Biochemist: How does an antibody grip a patch where prolines and small hydrophobic side chains lie among arginines and exposed backbone? Our target is a bacterial winged helix-turn-helix transcriptional regulator.

Target: MNAALDTTLSALADPTRRAILAHLARGEATVNQLTAPLPISQPAVSRHLKVLEGAGLITRRVDGAHRPCRLAPGALDELDGYLAMLRKGLERSYQRLDALLARMPAASATPSAPSIAAPPDRGGRGLTSPRTRNRTRNRPTRKAPP

Starting antibody Fv: VH: EVQLVESGGGLVQPGKSLKLSCEASGFTFSDHDMHWVRQAPGRGLESVAYIDDEGNEAKYADAVKGRFTVSRDNAKNLLFLQMNILKSEDTAMYYCARVDYTLDYWGQGTMVTVSS VL: DIQMTQSPSSLPASLGDRVTINCQASQDIFSFFNWYQQKPGKAPKLLIYYDDNLADGVPSRFSGSGSGRDSSFTISSLESEDIGSYYCQQFYNQKATFGPGTKLEIK

Computed backbone of the complex, before any changes:
């Protein structure tokens, strides 16, 4: 995993920073506009913005005295590529399983191989929507301290 | 573990003053903005005061503005609410709540009753 | 300032029911909805933050959603320990605004 991907993932591992990015996905905004719907002060939001900018997830532009923030073009490209690689690997594993099952003779497809030895039950997930264990005791960082 | 413990509630007459305290432990208190939230008996939650992590900025609900003052002592991990000119409508359970990404931890509250 | 409404104000329900509580803000300020549970005689507890995220230790039968001025909170299968009041909440300029609450009762 390269350092840019590590920095992106670290910046995204904070609920406040994700809320800021969700706001910016709807349009650019100044620090004051980003602060208004958040529970923390403007200096704390500014510290989060520095983390996001350092990760290449946002840019700022100068507009007179204002410096509105926006999502950086291409900011998620490396993360998207990484996720696409993982999905492709999973799809290929399902295709290999399908090919193996298609080549099995009928006699061997019956009771003597009743279950694949794949992780037998770690796949039990009863209900789920796509993914959702709670985020574990992953405490969101406190507001960005310094 | 995170703990917030409010104290200083009690029975007071209208027009008098009372000072509430909230003692924090189990986290770095000076990294967190704080709120005071109250709940009158049988009623809903109402935010009354906010203070930033350094104690430089405070905000108040309209109903208490000019009468209540929030402050903090980061060296002692204490949050305060000075309540002046108390009115019967200030009767409530008063909670302190920590800000992180939202109000993620609350104390158990201290009851303030304003009655003649 | 934001004003918030919740419906219903009181909700009798049976164990195992799917329960939904709705919340609406008076205006869209690009803010997220948080949801809190308050059991009788106890302090409020965070359940859902930023529309649809579960707080630590909250069972997966709880869920939330938000879009614009609207949020809903759902318990997929009601359990006896879920009795209490439920409040939606948003921030604006560091002020927290709560909905009026929904009292959830068994039967």
């Amino acid at each position: 995993m390269n350092a840019a991907l590590d920095t992106t993932l670290s910046a995204l591992a904070d609920p406040t920073r994700r809320a800021i990015l969700a706001h910016l996905a709807r349009g650019e905004a100044t620090v004051n506009q980003l602060t208004a719907p958040l529970p923390i002060s403007q200096p704390a939001v500014s510290r989060h913005l520095k983390v996001l900018e350092g990760a290449g997830l946002i840019t700022r532009r100068v507009d007179g005295a204002h410096r509105p923030c926006r999502l950086a073009p291409g900011a998620l490209d490396e993360l998207d590529g990484y996720l696409a690689m993982l999905r492709k690997g999973l799809e290929r594993s399902y295709q290999r399983l399908d090919a193996l099952l298609a080549r099995m003779p009928a006699a061997s497809a019956t009771p003597s191989a009743p279950s694949i030895a794949a992780p037998p039950d770690r796949g039990g997930r009863g209900l789920t929507s796509p993914r959702t264990r709670n985020r574990t005791r992953n405490r969101p960082t406190r507001k960005a301290p310094p | 573990e995170v703990q917030l413990v409010e104290s200083g509630g009690g029975l007071v007459q209208p027009g008098k003053s009372l000072k509430l305290s909230c003692e924090a432990s189990g986290f770095t208190f000076s990294d967190h903005d704080m709120h005071w939230v109250r709940q009158a008996p049988g009623r809903g939650l109402e935010s009354v005061a906010y203070i930033d992590d350094e104690g430089n900025e405070a905000k108040y609900a309209d109903a208490v503005k000019g009468r209540f003052t929030v402050s903090r002592d980061n060296a002692k991990n204490l949050l305060f609410l000075q309540m002046n000119i108390l009115k019967s409508e200030d009767t409530a359970m008063y909670y302190c709540a920590r800000v992180d990404y939202t109000l993620d931890y609350w104390g158990q509250g201290t009851m303030v009753t304003v009655s003649s | 300032d934001i004003q918030m409404t919740q419906s219903p104000s009181s909700l009798p329900a049976s164990l195992g029911d799917r329960v939904t509580i709705n919340c609406q803000a008076s205006q869209d300020i690009f803010s997220f909805f948080n949801w809190y549970q308050q059991k009788p005689g106890k302090a409020p507890k965070l359940l859902i933050y930023y529309d649809d995220n579960l707080a630590d230790g909250v069972p997966s039968r709880f869920s939330g959603s938000g879009s614009g001025r609207d949020s809903s909170f759902t318990i997929s299968s009601l359990e006896s320990e879920d009795i209490g009041s439920y409040y939606c909440q948003q921030f604006y300029n560091q002020k927290a605004t709560f909905g009026p609450g929904t009292k959830l009762e068994i039967k």

Structural biologist: All structures and binding effects here are computed and await experimental testing. Numbering is sequential along each chain, and residues without a heavy-chain or light-chain label are the target's.

Biochemist: What do heavy-chain D33N and D100P do with light-chain F91G?

Structural biologist: The aspartates respectively graze P39 to S41 and meet R142; the phenylalanine covers L38 and P39. The step is predicted to be very damaging. No reliable pose emerges, perhaps because glycine removes that hydrophobic cover.

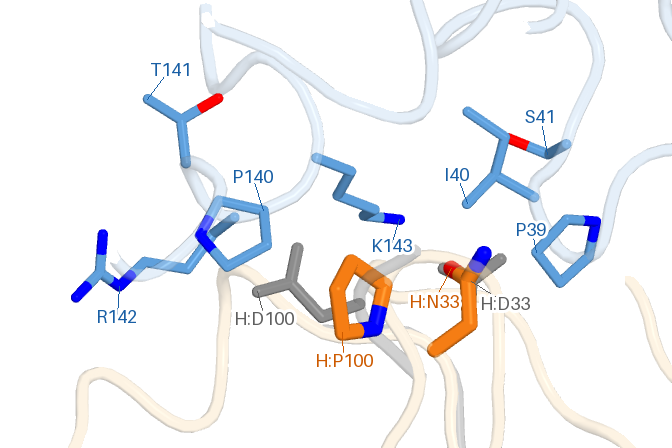
Heavy-chain D100P and D33N near P39, S41 and R142, with old side chains gray, new ones orange and target residues blue. Only one of the repeated predictions is pictured each time, with dashes for its possible hydrogen bonds; the text goes by what most predictions agree on, which may be fewer bonds.

Biochemist: And heavy-chain E53 in place of D53, that is D53E, with heavy-chain V99I and light-chain I29M?

Structural biologist: The aspartate pairs with R47, the valine rests on P39, and the isoleucine skims P37. The predicted effect is positive, making this the parent sequence. The same contacts persist, though longer side chains may reach R47 and P39 more comfortably.

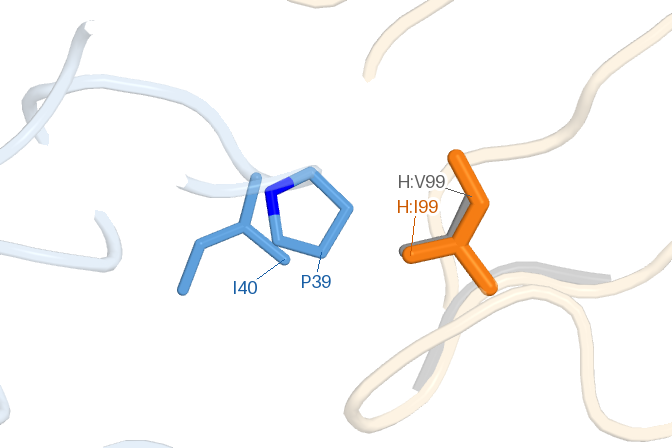
Heavy-chain V99I beside P39 and I40.

Biochemist: What about heavy-chain Y101E with light-chain Q94A and K95Q?

Structural biologist: The tyrosine meets P15, the glutamine hydrogen-bonds to the L38 and I40 backbone, and the lysine has no steady partner. The calculation strongly disfavors this. The glutamate bonds to T16, but repulsion from D14 and the lost backbone bonds probably outweigh that.

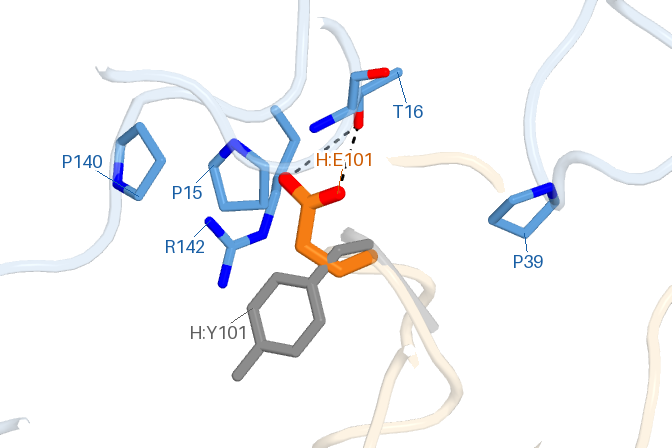
Heavy-chain Y101E near P15 and T16.

Biochemist: Light-chain F91E, Y92F and N93S?

Structural biologist: The phenylalanine covers L38 and P39, the tyrosine touches A36, and the asparagine pairs backbones with A36. The predicted effect is sharply negative, with no dependable pose. Placing a charge against hydrophobic residues is a plausible cause.

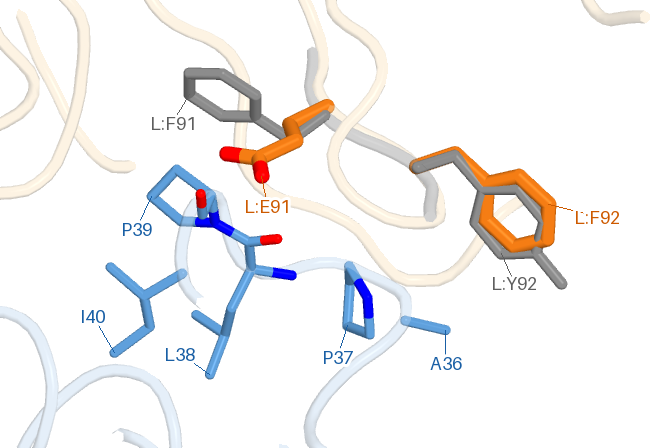
Light-chain F91E and Y92F along A36 to I40.

Biochemist: How does heavy-chain D33E fare with light-chain D28G and F30L?

Structural biologist: In the parent sequence, these respectively bond to the S41 backbone, pair with R26, and lie against H23 and R26. The step is predicted to be tolerated, without gain, and is not kept. Leucine preserves its contacts, while the glutamate's added bonds to S41 and R142 may offset the lost R26 salt bridge.

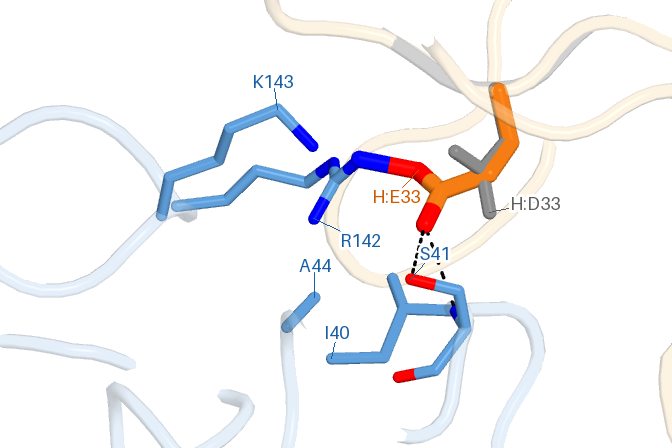
Heavy-chain D33E near I40, S41 and R142.

Biochemist: Light-chain F32R, Y92D and Q94L?

Structural biologist: The rings touch A19, A22 and A36, and the glutamine bonds to target backbone. This is predicted to weaken binding greatly. Leucine cannot make those bonds, and the shifted pose loses the R47 salt bridge; both losses probably contribute.

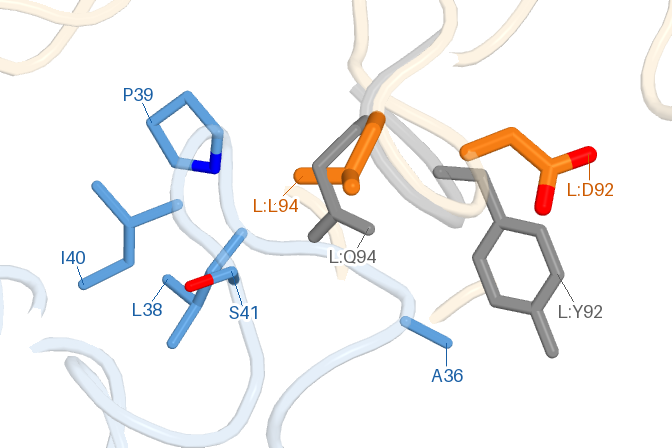
Light-chain Q94L and Y92D near A36, P39 and I40.

Biochemist: Heavy-chain E53G and I99A, plus light-chain F91Y?

Structural biologist: The glutamate pairs with R47, while the other two share P39. The calculation heavily disfavors the combination and finds no convincing pose. Lost charge pairing, reduced packing or the added hydroxyl could each be responsible.

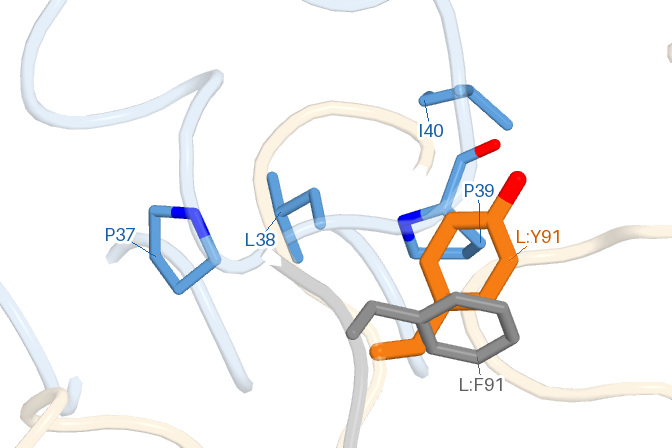
Light-chain F91Y beside L38 and P39.

Biochemist: What happens with heavy-chain Y50K and Y101F and light-chain Y50D?

Structural biologist: These tyrosines contact the S41 backbone, P15, and P15 with A19, respectively. The predicted effect is strongly negative. The pose is uncertain, but the new charges may suit these surfaces poorly.

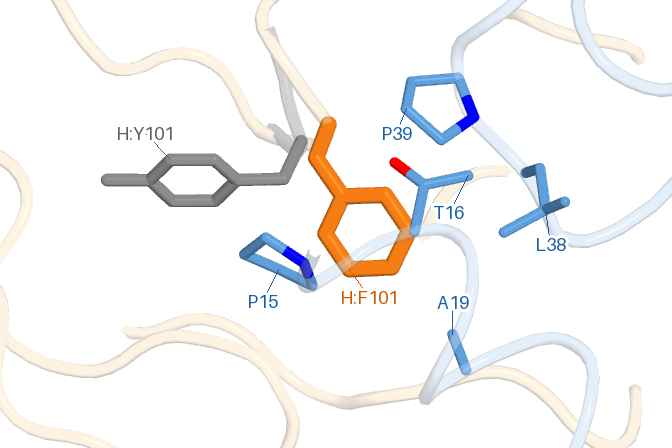
Heavy-chain Y101F near P15, T16 and A19.

Biochemist: Heavy-chain D100Q with light-chain Y49E and Y92M?

Structural biologist: The aspartate makes only glancing contacts; the tyrosines meet P15 and A36. This is predicted to be highly damaging. Glutamine reaches P15 and T16, but light-chain E49 and heavy-chain Y101 leave P15 and the R26 salt bridge breaks, suggesting a costly rearrangement.

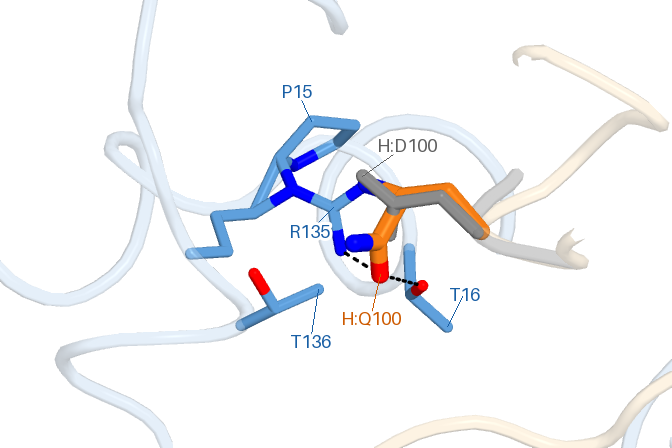
Heavy-chain D100Q near P15 and T16.

Biochemist: Heavy-chain E53Q and I99F with light-chain F91G?

Structural biologist: The original residues hold R47, P39 and L38. Binding is predicted to weaken severely, and no pose is trustworthy. Neutralizing the acid and reshaping the packing around P39 are both likely costs.

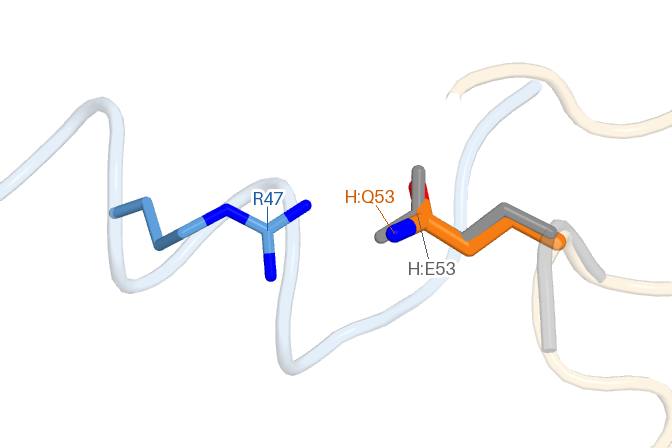
Heavy-chain E53Q beside R47.

Biochemist: And heavy-chain I99R with light-chain D28Y and Y50W?

Structural biologist: The isoleucine meets P39, the aspartate R26, and the tyrosine P15 and A19. The step is strongly disfavored by the calculation. Without a clear pose, crowding and a charge beside P39 remain conjectures.

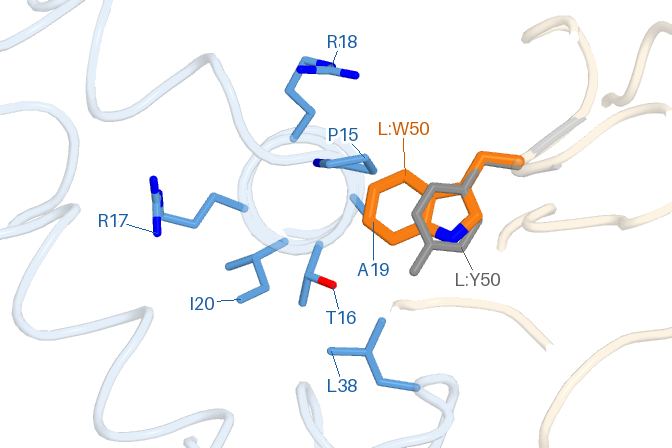
Light-chain Y50W near P15, T16 and A19.

Biochemist: Heavy-chain D100L and Y101H with light-chain Y92E?

Structural biologist: The aspartate grazes T16, P39 and I40; the tyrosines lean on P15 and A36. This is predicted to be advantageous and becomes the parent sequence. Histidine keeps P15 and hydrogen-bonds to T16, as does light-chain Y50, while light-chain F32 gains P37 and L38. This reseating may more than repay the lost R26 salt bridge.

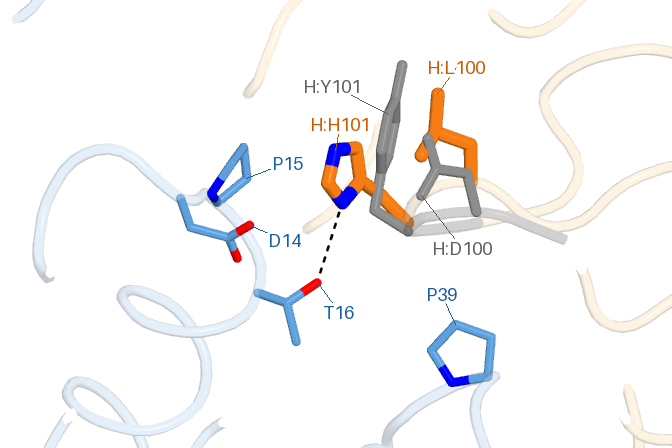
Heavy-chain Y101H and D100L near P15, T16 and P39.

Biochemist: What of heavy-chain H101N with light-chain F32Y and D52E?

Structural biologist: The histidine engages P15 and T16, the phenylalanine covers A19, P37 and L38, and the aspartate lacks a partner. The predicted effect is neutral, so the parent sequence stays. Asparagine and tyrosine preserve those contacts, which may explain it; an added bond to the A19 backbone brings no evident gain.

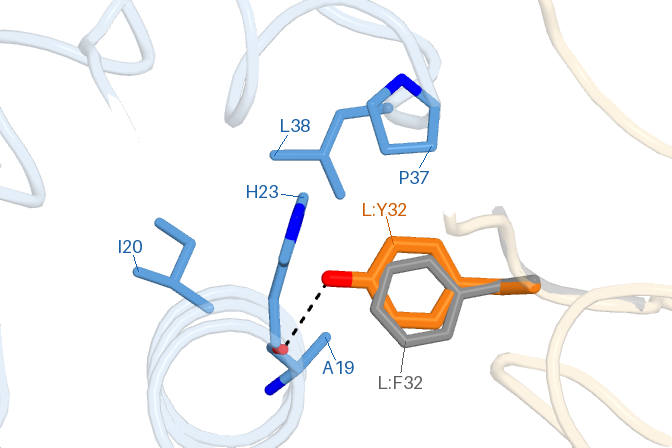
Light-chain F32Y near A19, P37 and L38.

Biochemist: Light-chain M29G, F32L and D52S?

Structural biologist: Only the phenylalanine has steady contacts, with A19, P37 and L38. The replacements are predicted to be tolerated, with little change, and are not carried forward. Leucine retains only A19, so the contacts do not explain the tolerance.

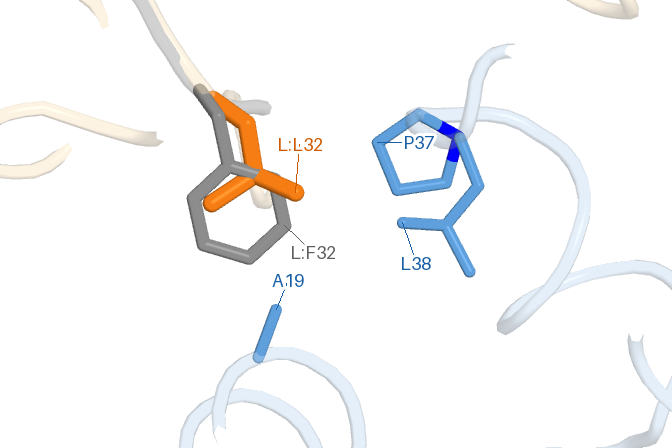
Light-chain F32L near A19, P37 and L38.

Biochemist: Heavy-chain I99V with light-chain M29I and E92Y, all starting residues?

Structural biologist: The isoleucine sits on P39, the methionine has no stable contact, and the glutamate skims A36. Reverting is predicted to be very damaging. Valine still meets P39 and the R26 salt bridge returns, but light-chain F32 loses P37 and light-chain Q94 stops packing against I40. Such mixed changes leave the cause unclear.

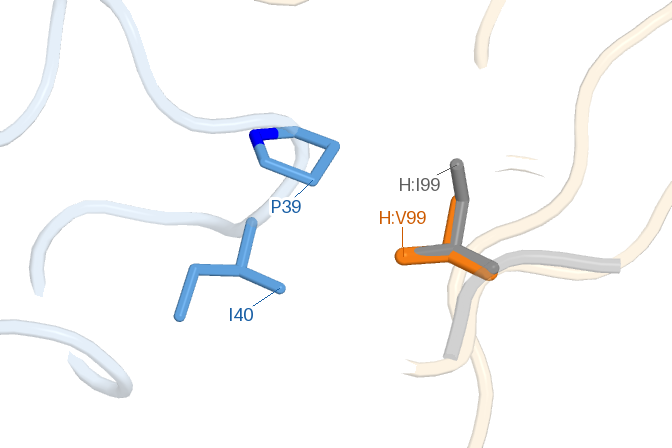
Heavy-chain I99V beside P39 and I40.

Biochemist: Heavy-chain A58I and T102A with light-chain S31I?

Structural biologist: The alanine has no lasting contact; the threonine and serine brush P39 and P37. The step is predicted to strengthen binding and gives the new parent sequence. Light-chain Y50 gains P39 while heavy-chain H101 loses its T16 bond. The new residues hardly meet the target, so the benefit may be indirect.

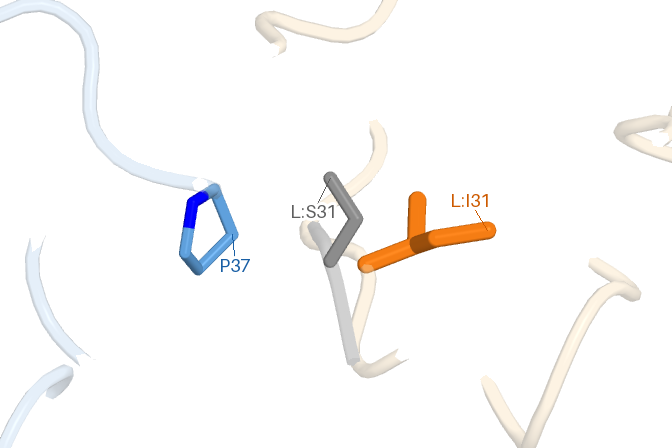
Light-chain S31I beside P37.

Biochemist: Heavy-chain I99Y with light-chain Y50L and D51Q?

Structural biologist: The isoleucine meets P39, the tyrosine spans P15, T16, A19, L38 and P39, and the aspartate has no steady partner. The predicted effect is strongly negative, without a credible pose. Crowding at P39 and losing the tyrosine's ring and hydroxyl are plausible reasons.

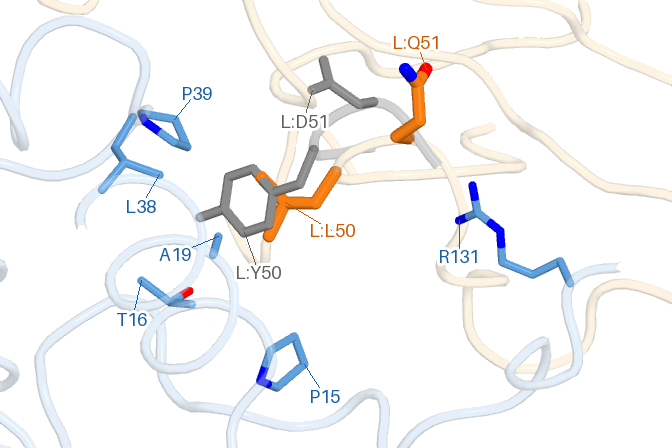
Light-chain Y50L and D51Q near P15, T16, A19 and P39.

Biochemist: Which design comes out best?

Structural biologist: The one carrying heavy-chain D53E, A58I, V99I, D100L, Y101H and T102A with light-chain I29M, S31I and Y92E. The calculation favors it far above the start and models its interface with confidence.

Final sequence: VH: EVQLVESGGGLVQPGKSLKLSCEASGFTFSDHDMHWVRQAPGRGLESVAYIDEEGNEIKYADAVKGRFTVSRDNAKNLLFLQMNILKSEDTAMYYCARILHALDYWGQGTMVTVSS VL: DIQMTQSPSSLPASLGDRVTINCQASQDMFIFFNWYQQKPGKAPKLLIYYDDNLADGVPSRFSGSGSGRDSSFTISSLESEDIGSYYCQQFENQKATFGPGTKLEIK

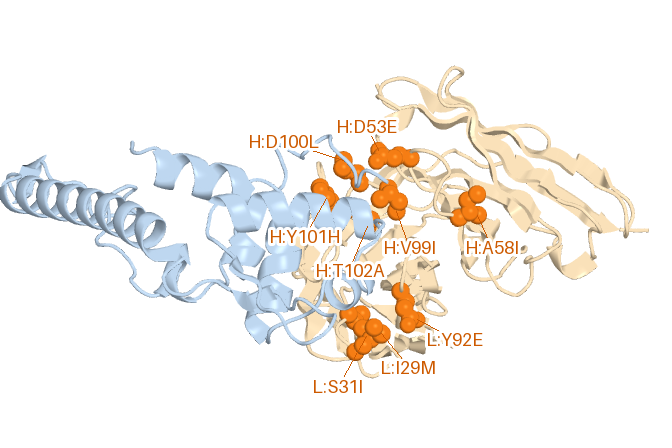
The final complex, with the target pale blue, the binder pale orange and side chains differing from the start as orange spheres.

Biochemist: So what does this target want?

Structural biologist: The predictions favor hydrophobic cover over P37 to P39 from heavy-chain I99 and light-chain F30, F32 and F91, although light-chain positions 30 and 32 tolerate leucine. They favor light-chain Y50 bridging that loop and the P15 helix, with light-chain Y49 and a compact polar residue at heavy-chain 101 against P15. Around this core, heavy-chain E53 pairs with R47 and K143, and light-chain N93 and Q94 bond to the A36 and I40 backbone.

Disfavored designs put charges against the hydrophobic patch or near D14, remove the acid facing R47, resize heavy-chain I99, or replace light-chain Y50, F91 or Q94. Because the replacements come in groups, each individual preference remains an inference.